The target is a DUF1311 domain-containing protein from Sphingomonas sp.

Target sequence: MLIMSLLLLAASPAPQANVADAGPGDLRTADNRLNAQYRATLAKMKARDAYKAPDALTGPSYQQALVAAQRAWIVFRDTNCRAFGYEHRGGSAERLSTGLCLVRMTKARTAELRLLASVLTPI

Starting nanobody, numbered sequentially along the chain: QVQLVESGGGLVQPGGSLRLSCAASGFTLGDYTMSWVRQAPGEGFEWVSSISVNGDTYDGDSAKGRFTTSRDDAKNTLYLQMSNLQPEDTGVYYCATGLGALFDGFYDSWGQGTQVTVSS

Co-folded model of the target and the binder:
């Protein structure tokens, strides 16, 4: 219980990156934007769970479904981007290829979560 | 049931070293981005480092050059090797699972923490 409260206060500001650190595939920026969108979409799921339908439904709650989807997506992103990095396996470009893939997939996921939030009807 | 249990903290003198462990149960930690986060007395939480599913590590400014994050998938255990510890490193250290947070962000599961005290 208290552990979840501590999570909300643990966010520290990302180190301020200068413009030179914002080259192609800026993973830190993409990661921050994903986290912000995920929190917004999760808040809509929480509102949906608080709106109690008269009939109980089987299966996970709205929040549980989103959490499960996000956990599965993280695994897919990282393993998929390893496969993309293997174009240059063992060479100096492997890390760059993996990083570009991570940025691309992270931006795409942010857009998917924004779409999901937009289709959740206000209660 | 997901559990994370940190251990290996203690009292050390400035310049000393510690290795923290985080034993995971109820899930395979290698399938998640894992982070070390710390809280100094009377302060907020500070992100220390993360390790991706691929094993790539990402370090906060306070960790760069001094701390090494690693993972032993066979033991389902996360490690933080800390060296050249200073009094400002004093705090409670937690391991946590992040939902897409490679650097800093939202964590959905935490351990209870292990105390690190650096004092002469």
């Amino acid at each position: 219980m208290l552990i979840m409260s501590l999570l909300l206060l643990a966010a520290s500001p990302a180190p301020q990156a200068n413009v030179a650190d914002a080259g192609p595939g800026d993973l830190r920026t993409a990661d921050n934007r994903l986290n912000a969108q995920y929190r917004a979409t999760l808040a809509k799921m929480k509102a949906r769970d608080a709106y109690k339908a008269p009939d109980a439904l089987t299966g996970p709650s709205y929040q549980q479904a989103l959490v499960a989807a996000q956990r599965a997506w993280i695994v897919f992103r990282d393993t998929n981007c390893r496969a993309f990095g293997y174009e240059h396996r063992g060479g100096s470009a492997e890390r760059l290829s993996t990083g570009l893939c991570l940025v691309r997939m992270t931006k795409a996921r942010t857009a998917e979560l924004r779409l999901l939030a937009s289709v959740l009807t206000p209660i | 049931q997901v559990q994370l249990v940190e251990s290996g903290g203690g009292l050390v003198q400035p310049g000393g070293s510690l290795r923290l462990s985080c034993a995971a149960s109820g899930f395979t930690l290698g399938d998640y981005t894992m982070s070390w986060v710390r809280q100094a007395p009377g302060e907020g939480f500070e992100w220390v480092s993360s390790i991706s599913v691929n094993g790539d590590t990402y370090d906060g400014d306070s960790a760069k050059g001094r701390f090494t994050t690693s993972r032993d998938d066979a033991k389902n255990t996360l490690y933080l090797q800390m060296s050249n510890l200073q009094p400002e490193d004093t705090g409670v250290y937690y391991c946590a699972t992040g939902l897409g947070a490679l650097f800093d962000g939202f964590y959905d599961s935490w351990g209870q923490g292990t105390q690190v005290t650096v004092s002469s």

All structures and binding effects here come from computation, not measurement.

Does p.Asp56Pro give this binder better affinity for the target than the starting design has?

Prediction: No, poorer affinity. The binder's Asp56, in CDR2, has no stable contact to lose, yet with proline the complex cannot be modelled reliably. Proline restricts the backbone and may distort the loop.

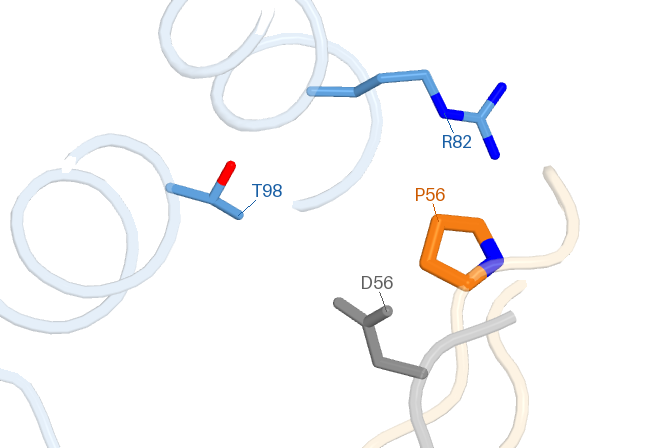
Binder change p.Asp56Pro near target Arg82 and Thr98, with the old side chain gray, the new one orange and target residues blue. Dashes in these pictures mark polar contacts in a single prediction; only those that persist from model to model count as bonds in the text.

Can you tell me if p.Phe103Gly with p.Tyr107Phe compromises binding?

Prediction: Yes, binding is compromised, and the binder's placement becomes uncertain. In CDR3, Phe103 rests against target Leu27, Arg28 and Asp31, while Tyr107 makes no lasting contact. Losing the Phe103 ring is a plausible cause, but the two changes are not separated.

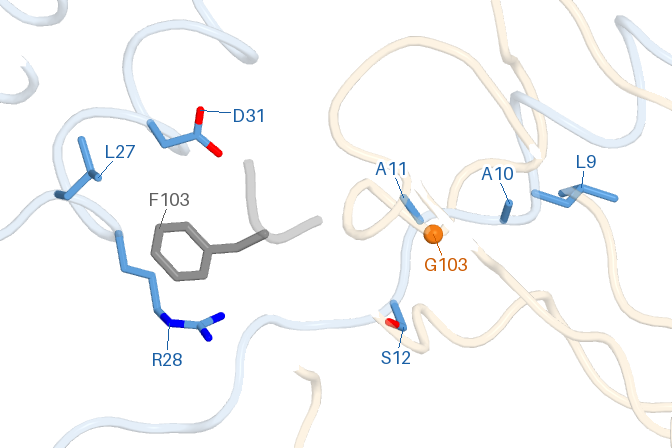
Change p.Phe103Gly, overlaid on the earlier pose, near target Leu27, Arg28 and Asp31.

Does p.Gly100Tyr reduce the binder's affinity?

Prediction: Yes, it reduces it. Gly100 in CDR3 only grazes target Asp31, Leu34, Asn35 and Ile74, and tyrosine yields no dependable arrangement. There may be too little room for a ring.

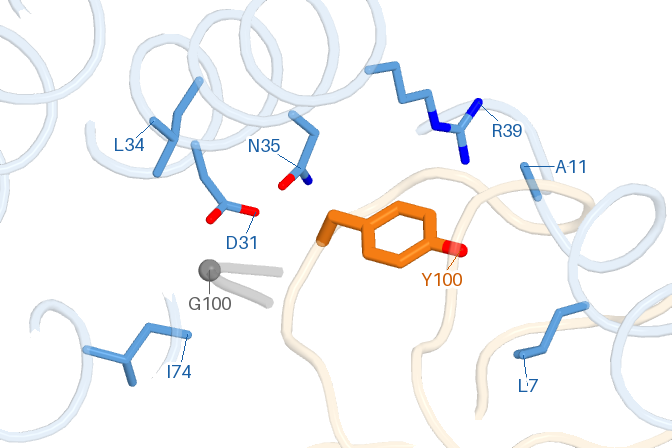
Change p.Gly100Tyr, overlaid on the earlier pose, near target Asp31, Leu34, Asn35 and Ile74.

Is p.Thr97Lys harmful or helpful to the complex?

Prediction: Harmful. Thr97, at the base of CDR3, has no regular partner on the target, and the lysine version cannot be placed reliably. The contacts leave this unexplained.

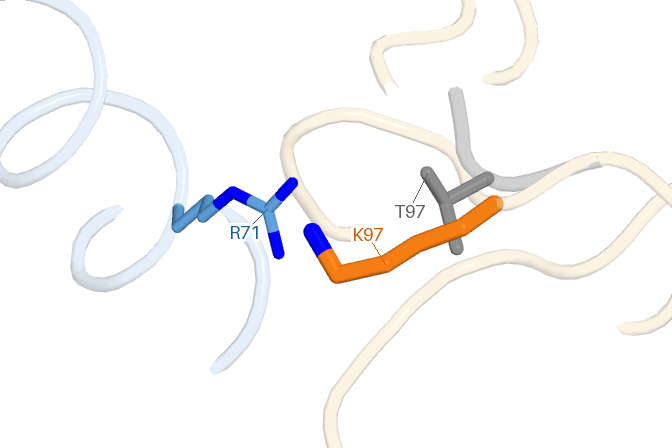
Change p.Thr97Lys, overlaid on the earlier pose, with target Arg71.

Could you say whether p.Phe103Leu is favourable for binding?

Prediction: No, unfavourable. Besides its packing, the binder's Phe103 makes a backbone hydrogen bond to target Asp31. Leucine is also hydrophobic but gives no convincing complex, suggesting that the broad, flat ring matters.

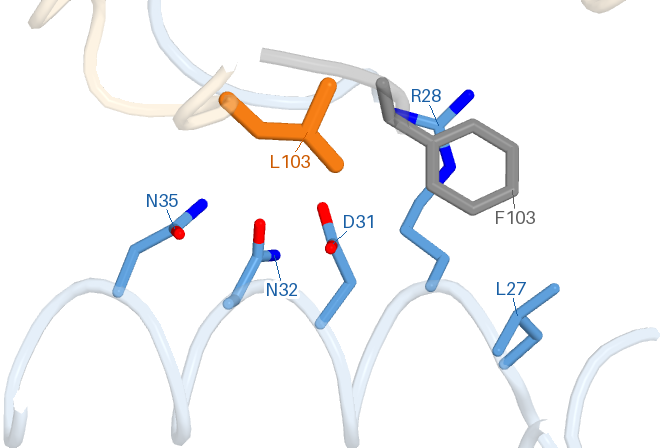
Change p.Phe103Leu, overlaid on the earlier pose, near target Leu27, Arg28 and Asp31.

Is binding impaired by p.Tyr32Gln?

Prediction: Not at all; it is enhanced. In CDR1, Tyr32 lies against target Arg71, whereas glutamine hydrogen-bonds to it. A slimmer, flexible amide may fit better beside this arginine. The change is kept.

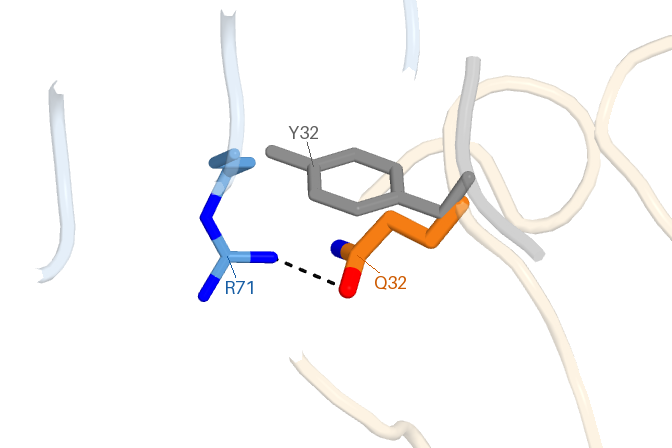
Change p.Tyr32Gln beside target Arg71.

Does p.Leu102Gln give better affinity than the best design so far has?

Prediction: No, much poorer affinity. Leu102 in CDR3 nestles against target Leu27 and Arg77, its backbone hydrogen-bonding to target Asp31. With glutamine the binding position is uncertain, perhaps because a polar amide replaces that hydrophobic packing poorly.

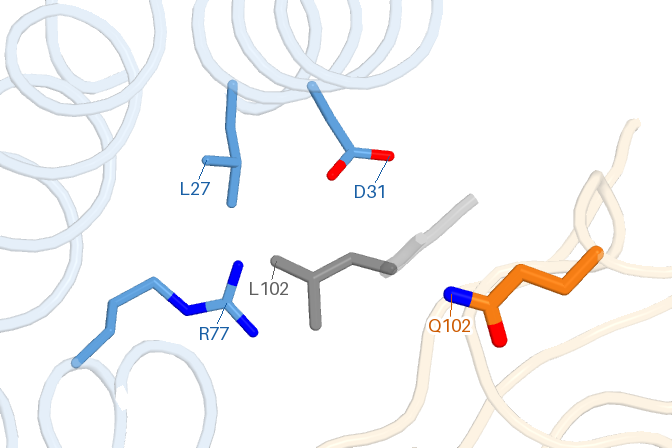
Change p.Leu102Gln, overlaid on the earlier pose, near target Leu27, Asp31 and Arg77.

Would you say p.Asp31Leu compromises binding?

Prediction: It doesn't; it strengthens it. The binder's own Asp31, in CDR1, only brushes target Val75, while leucine packs against it, a natural hydrophobic pairing. The binder also shifts: Gln32 now leans on target Arg71, and Leu99 and Ala101 gain backbone hydrogen bonds to target Gln70 and Asn35, respectively. Leu31 joins Gln32 in the best design so far.

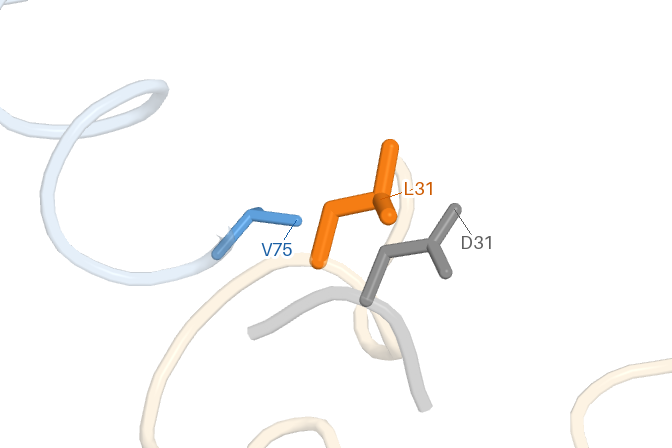
Change p.Asp31Leu beside target Val75.

Does p.Gln32Tyr, restoring the original residue, reduce affinity?

Prediction: Yes, it reduces it greatly. Both residues now pack against and hydrogen-bond to target Arg71, so that bond alone cannot explain glutamine's advantage. The losses lie elsewhere: binder Leu31 leaves target Val75, Asn54 stops packing on target Arg82, and Leu99 loses its bond to target Gln70. The bulkier ring may unsettle the overall fit.

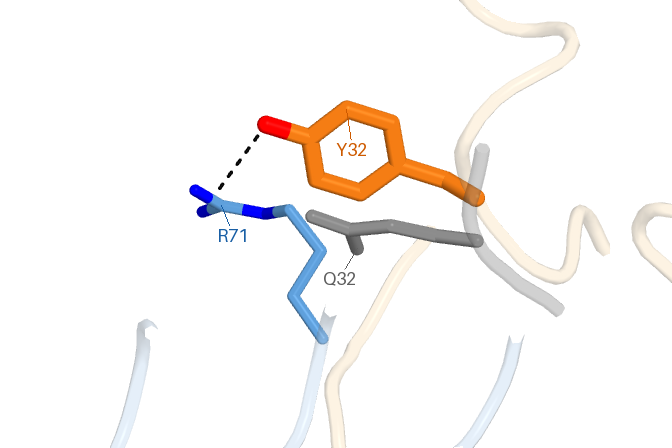
Change p.Gln32Tyr beside target Arg71.

Is p.Gly100Asn with p.Phe103Met harmful or helpful?

Prediction: Harmful. Asn100, like glycine, only skims the target. Met103 keeps the backbone bond to target Asp31 and the packing on Leu27 and Arg28, but no longer packs on Asp31. Binder Leu31 and Gln32 also lose their packing, and Leu99 its backbone bond. Either change could be responsible.

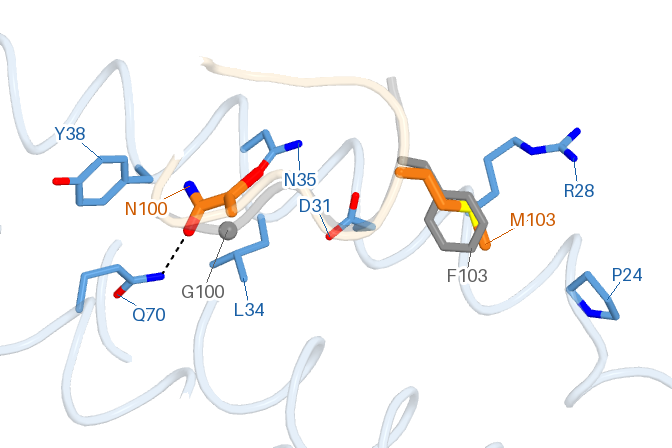
Changes p.Gly100Asn and p.Phe103Met near target Arg28, Asp31, Leu34 and Asn35.

Might p.Asp56Gly be a favourable change?

Prediction: No, unfavourable. The binder's Asp56 now lightly touches target Arg82, and glycine has no consistent contact. Binder Tyr58 gains packing on target Leu27, but Gln32 loses its packing, and Leu99 and Ala101 their backbone bonds. Since proline also fares worse, a negative charge near Arg82 may be useful.

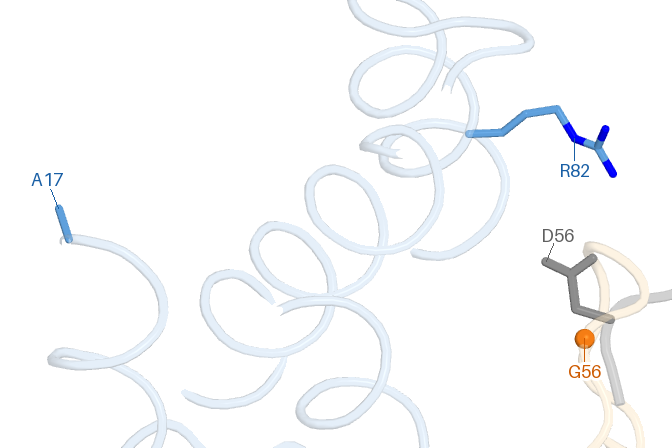
Change p.Asp56Gly with target Ala17 and Arg82.

Is binding impaired by p.Val53His?

Prediction: Yes, severely impaired. Val53 in CDR2 sits against target Val75 and Asp78, with a backbone hydrogen bond to Asp78. Histidine produces no trustworthy complex; its ring is probably too large or polar for this spot.

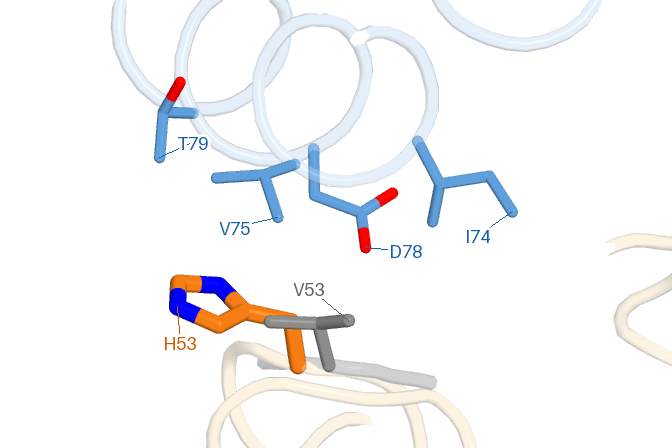
Change p.Val53His near target Ile74, Val75, Asp78 and Thr79.

Does p.Leu102Trp with p.Phe106Glu give better affinity than the best design so far has?

Prediction: No, much poorer affinity, with no clear binding position. Tryptophan may crowd the spot leucine fills by target Leu27 and Arg77. Glutamate could in principle pair with target Arg39, but removes the CDR3 ring that rests on it. Neither change is tested alone.

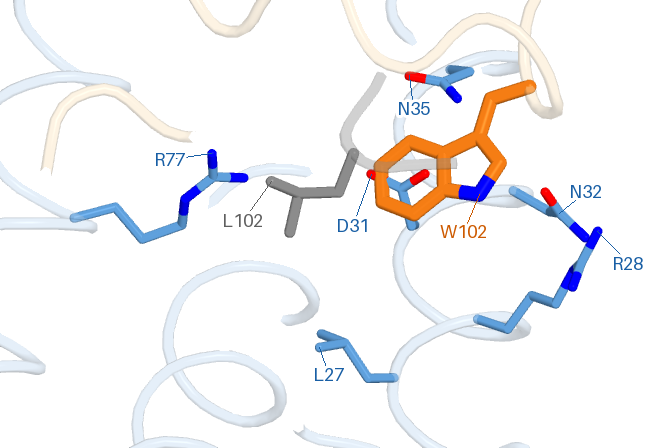
Change p.Leu102Trp, overlaid on the earlier pose, near target Leu27, Asp31 and Arg77.

Can you tell me if p.Leu99Glu compromises binding?

Prediction: It doesn't; it strengthens it. Leu99 in CDR3 contacts target Tyr38, Val67, Gln70, Arg71 and Ile74, while glutamate settles against just Asn35 and Tyr38. Its charge may suit the nearby target Arg39 and Arg71. Elsewhere, binder Tyr58 gains packing on target Leu27 and Leu102 on target Asp31, while Asn54 loses packing on target Arg82 and Ala101 its backbone bond. Glu99 is carried forward.

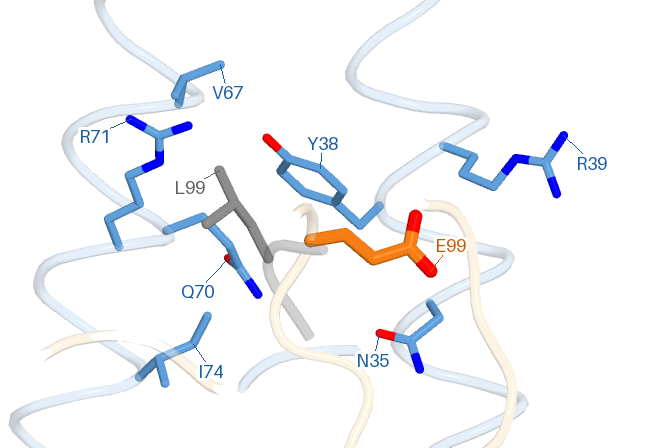
Change p.Leu99Glu among target Asn35, Tyr38, Arg39, Gln70 and Arg71.

Does p.Ser52Ala with p.Gly55Tyr reduce affinity?

Prediction: No, it raises it. In CDR2, Ala52 grazes target Asp78 just as serine does, and Tyr55 lightly touches target Arg82, where glycine has no steady contact. The binder moves, and its Asp56 forms a salt bridge with Arg82. That may explain the gain, though neither change can be credited alone. Both are kept.

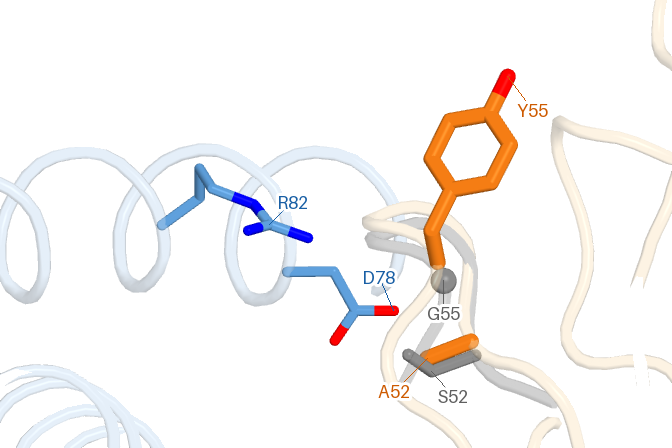
Changes p.Ser52Ala and p.Gly55Tyr near target Asp78 and Arg82.

Is p.Leu102Arg harmful or helpful?

Prediction: Very harmful. The binder's Leu102 now fits against target Leu27, Asp31 and Arg77, and arginine leaves the arrangement in doubt. Repulsion from Arg77 may contribute, but neutral glutamine also does badly, pointing to a need for compact hydrophobic packing.

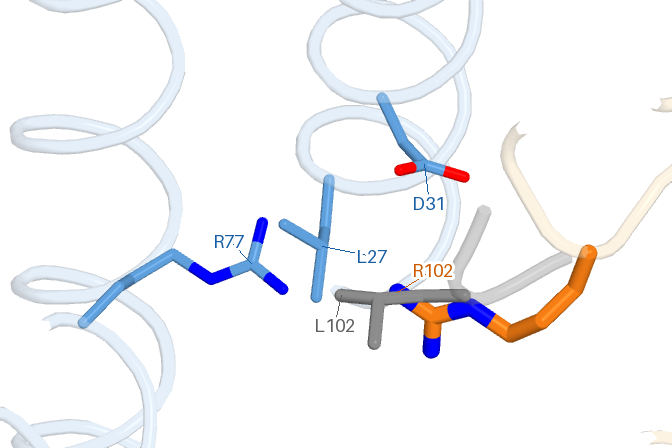
Change p.Leu102Arg, overlaid on the earlier pose, near target Leu27, Asp31 and Arg77.

Could you say whether p.Val53Ala is favourable for binding?

Prediction: No, strongly unfavourable. Alanine only brushes target Asp78, losing valine's packing there and on Val75, along with the backbone bond. Binder Glu99 also loses packing on target Asn35. Asn54 regains packing on target Arg82 and Asp108 forms a salt bridge with target Arg71, but these do not compensate. With histidine also poor, this site seems to call for valine's size and shape.

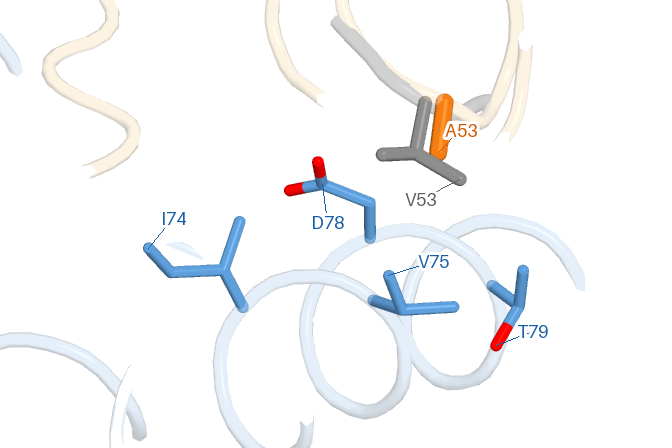
Change p.Val53Ala near target Ile74, Val75, Asp78 and Thr79.

The best design overall carries p.Asp31Leu, p.Tyr32Gln, p.Ser52Ala, p.Gly55Tyr and p.Leu99Glu. It is predicted to bind far better than the start, with a confidently modelled interface.

Final sequence: QVQLVESGGGLVQPGGSLRLSCAASGFTLGLQTMSWVRQAPGEGFEWVSSIAVNYDTYDGDSAKGRFTTSRDDAKNTLYLQMSNLQPEDTGVYYCATGEGALFDGFYDSWGQGTQVTVSS

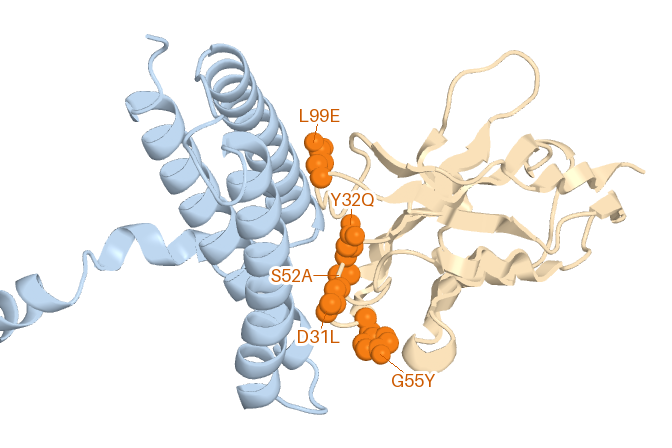
The whole final complex, with the target pale blue, the binder pale orange and side chains that differ from the start as orange spheres.

What, then, does this target want? The predictions favour hydrophobic side chains of the right size against its helices: binder Leu31 and Val53 on target Val75, and binder Leu102 and Phe103 around target Leu27 and Asp31. Backbone hydrogen bonds secure these patches, from binder Val53 to target Asp78 and from binder residues 102 and 103 to target Asp31. Binder Asn54 adds bonds to target Asp78 and Arg82, while the rings of Tyr58 and Phe106 rest on target Leu27 and Arg39, respectively.

They also favour acidic partners for the target's arginines: in the final model, binder Asp56 pairs with Arg82 and Glu99 with Arg39. On the binder, glutamine is preferred to tyrosine at 32, and Ala52 and Tyr55 are supported only as a pair. The predictions argue against polar or charged residues at 102, giving up the ring at 103, enlarging Gly100, shrinking or enlarging Val53, proline or glycine at 56, and lysine at 97.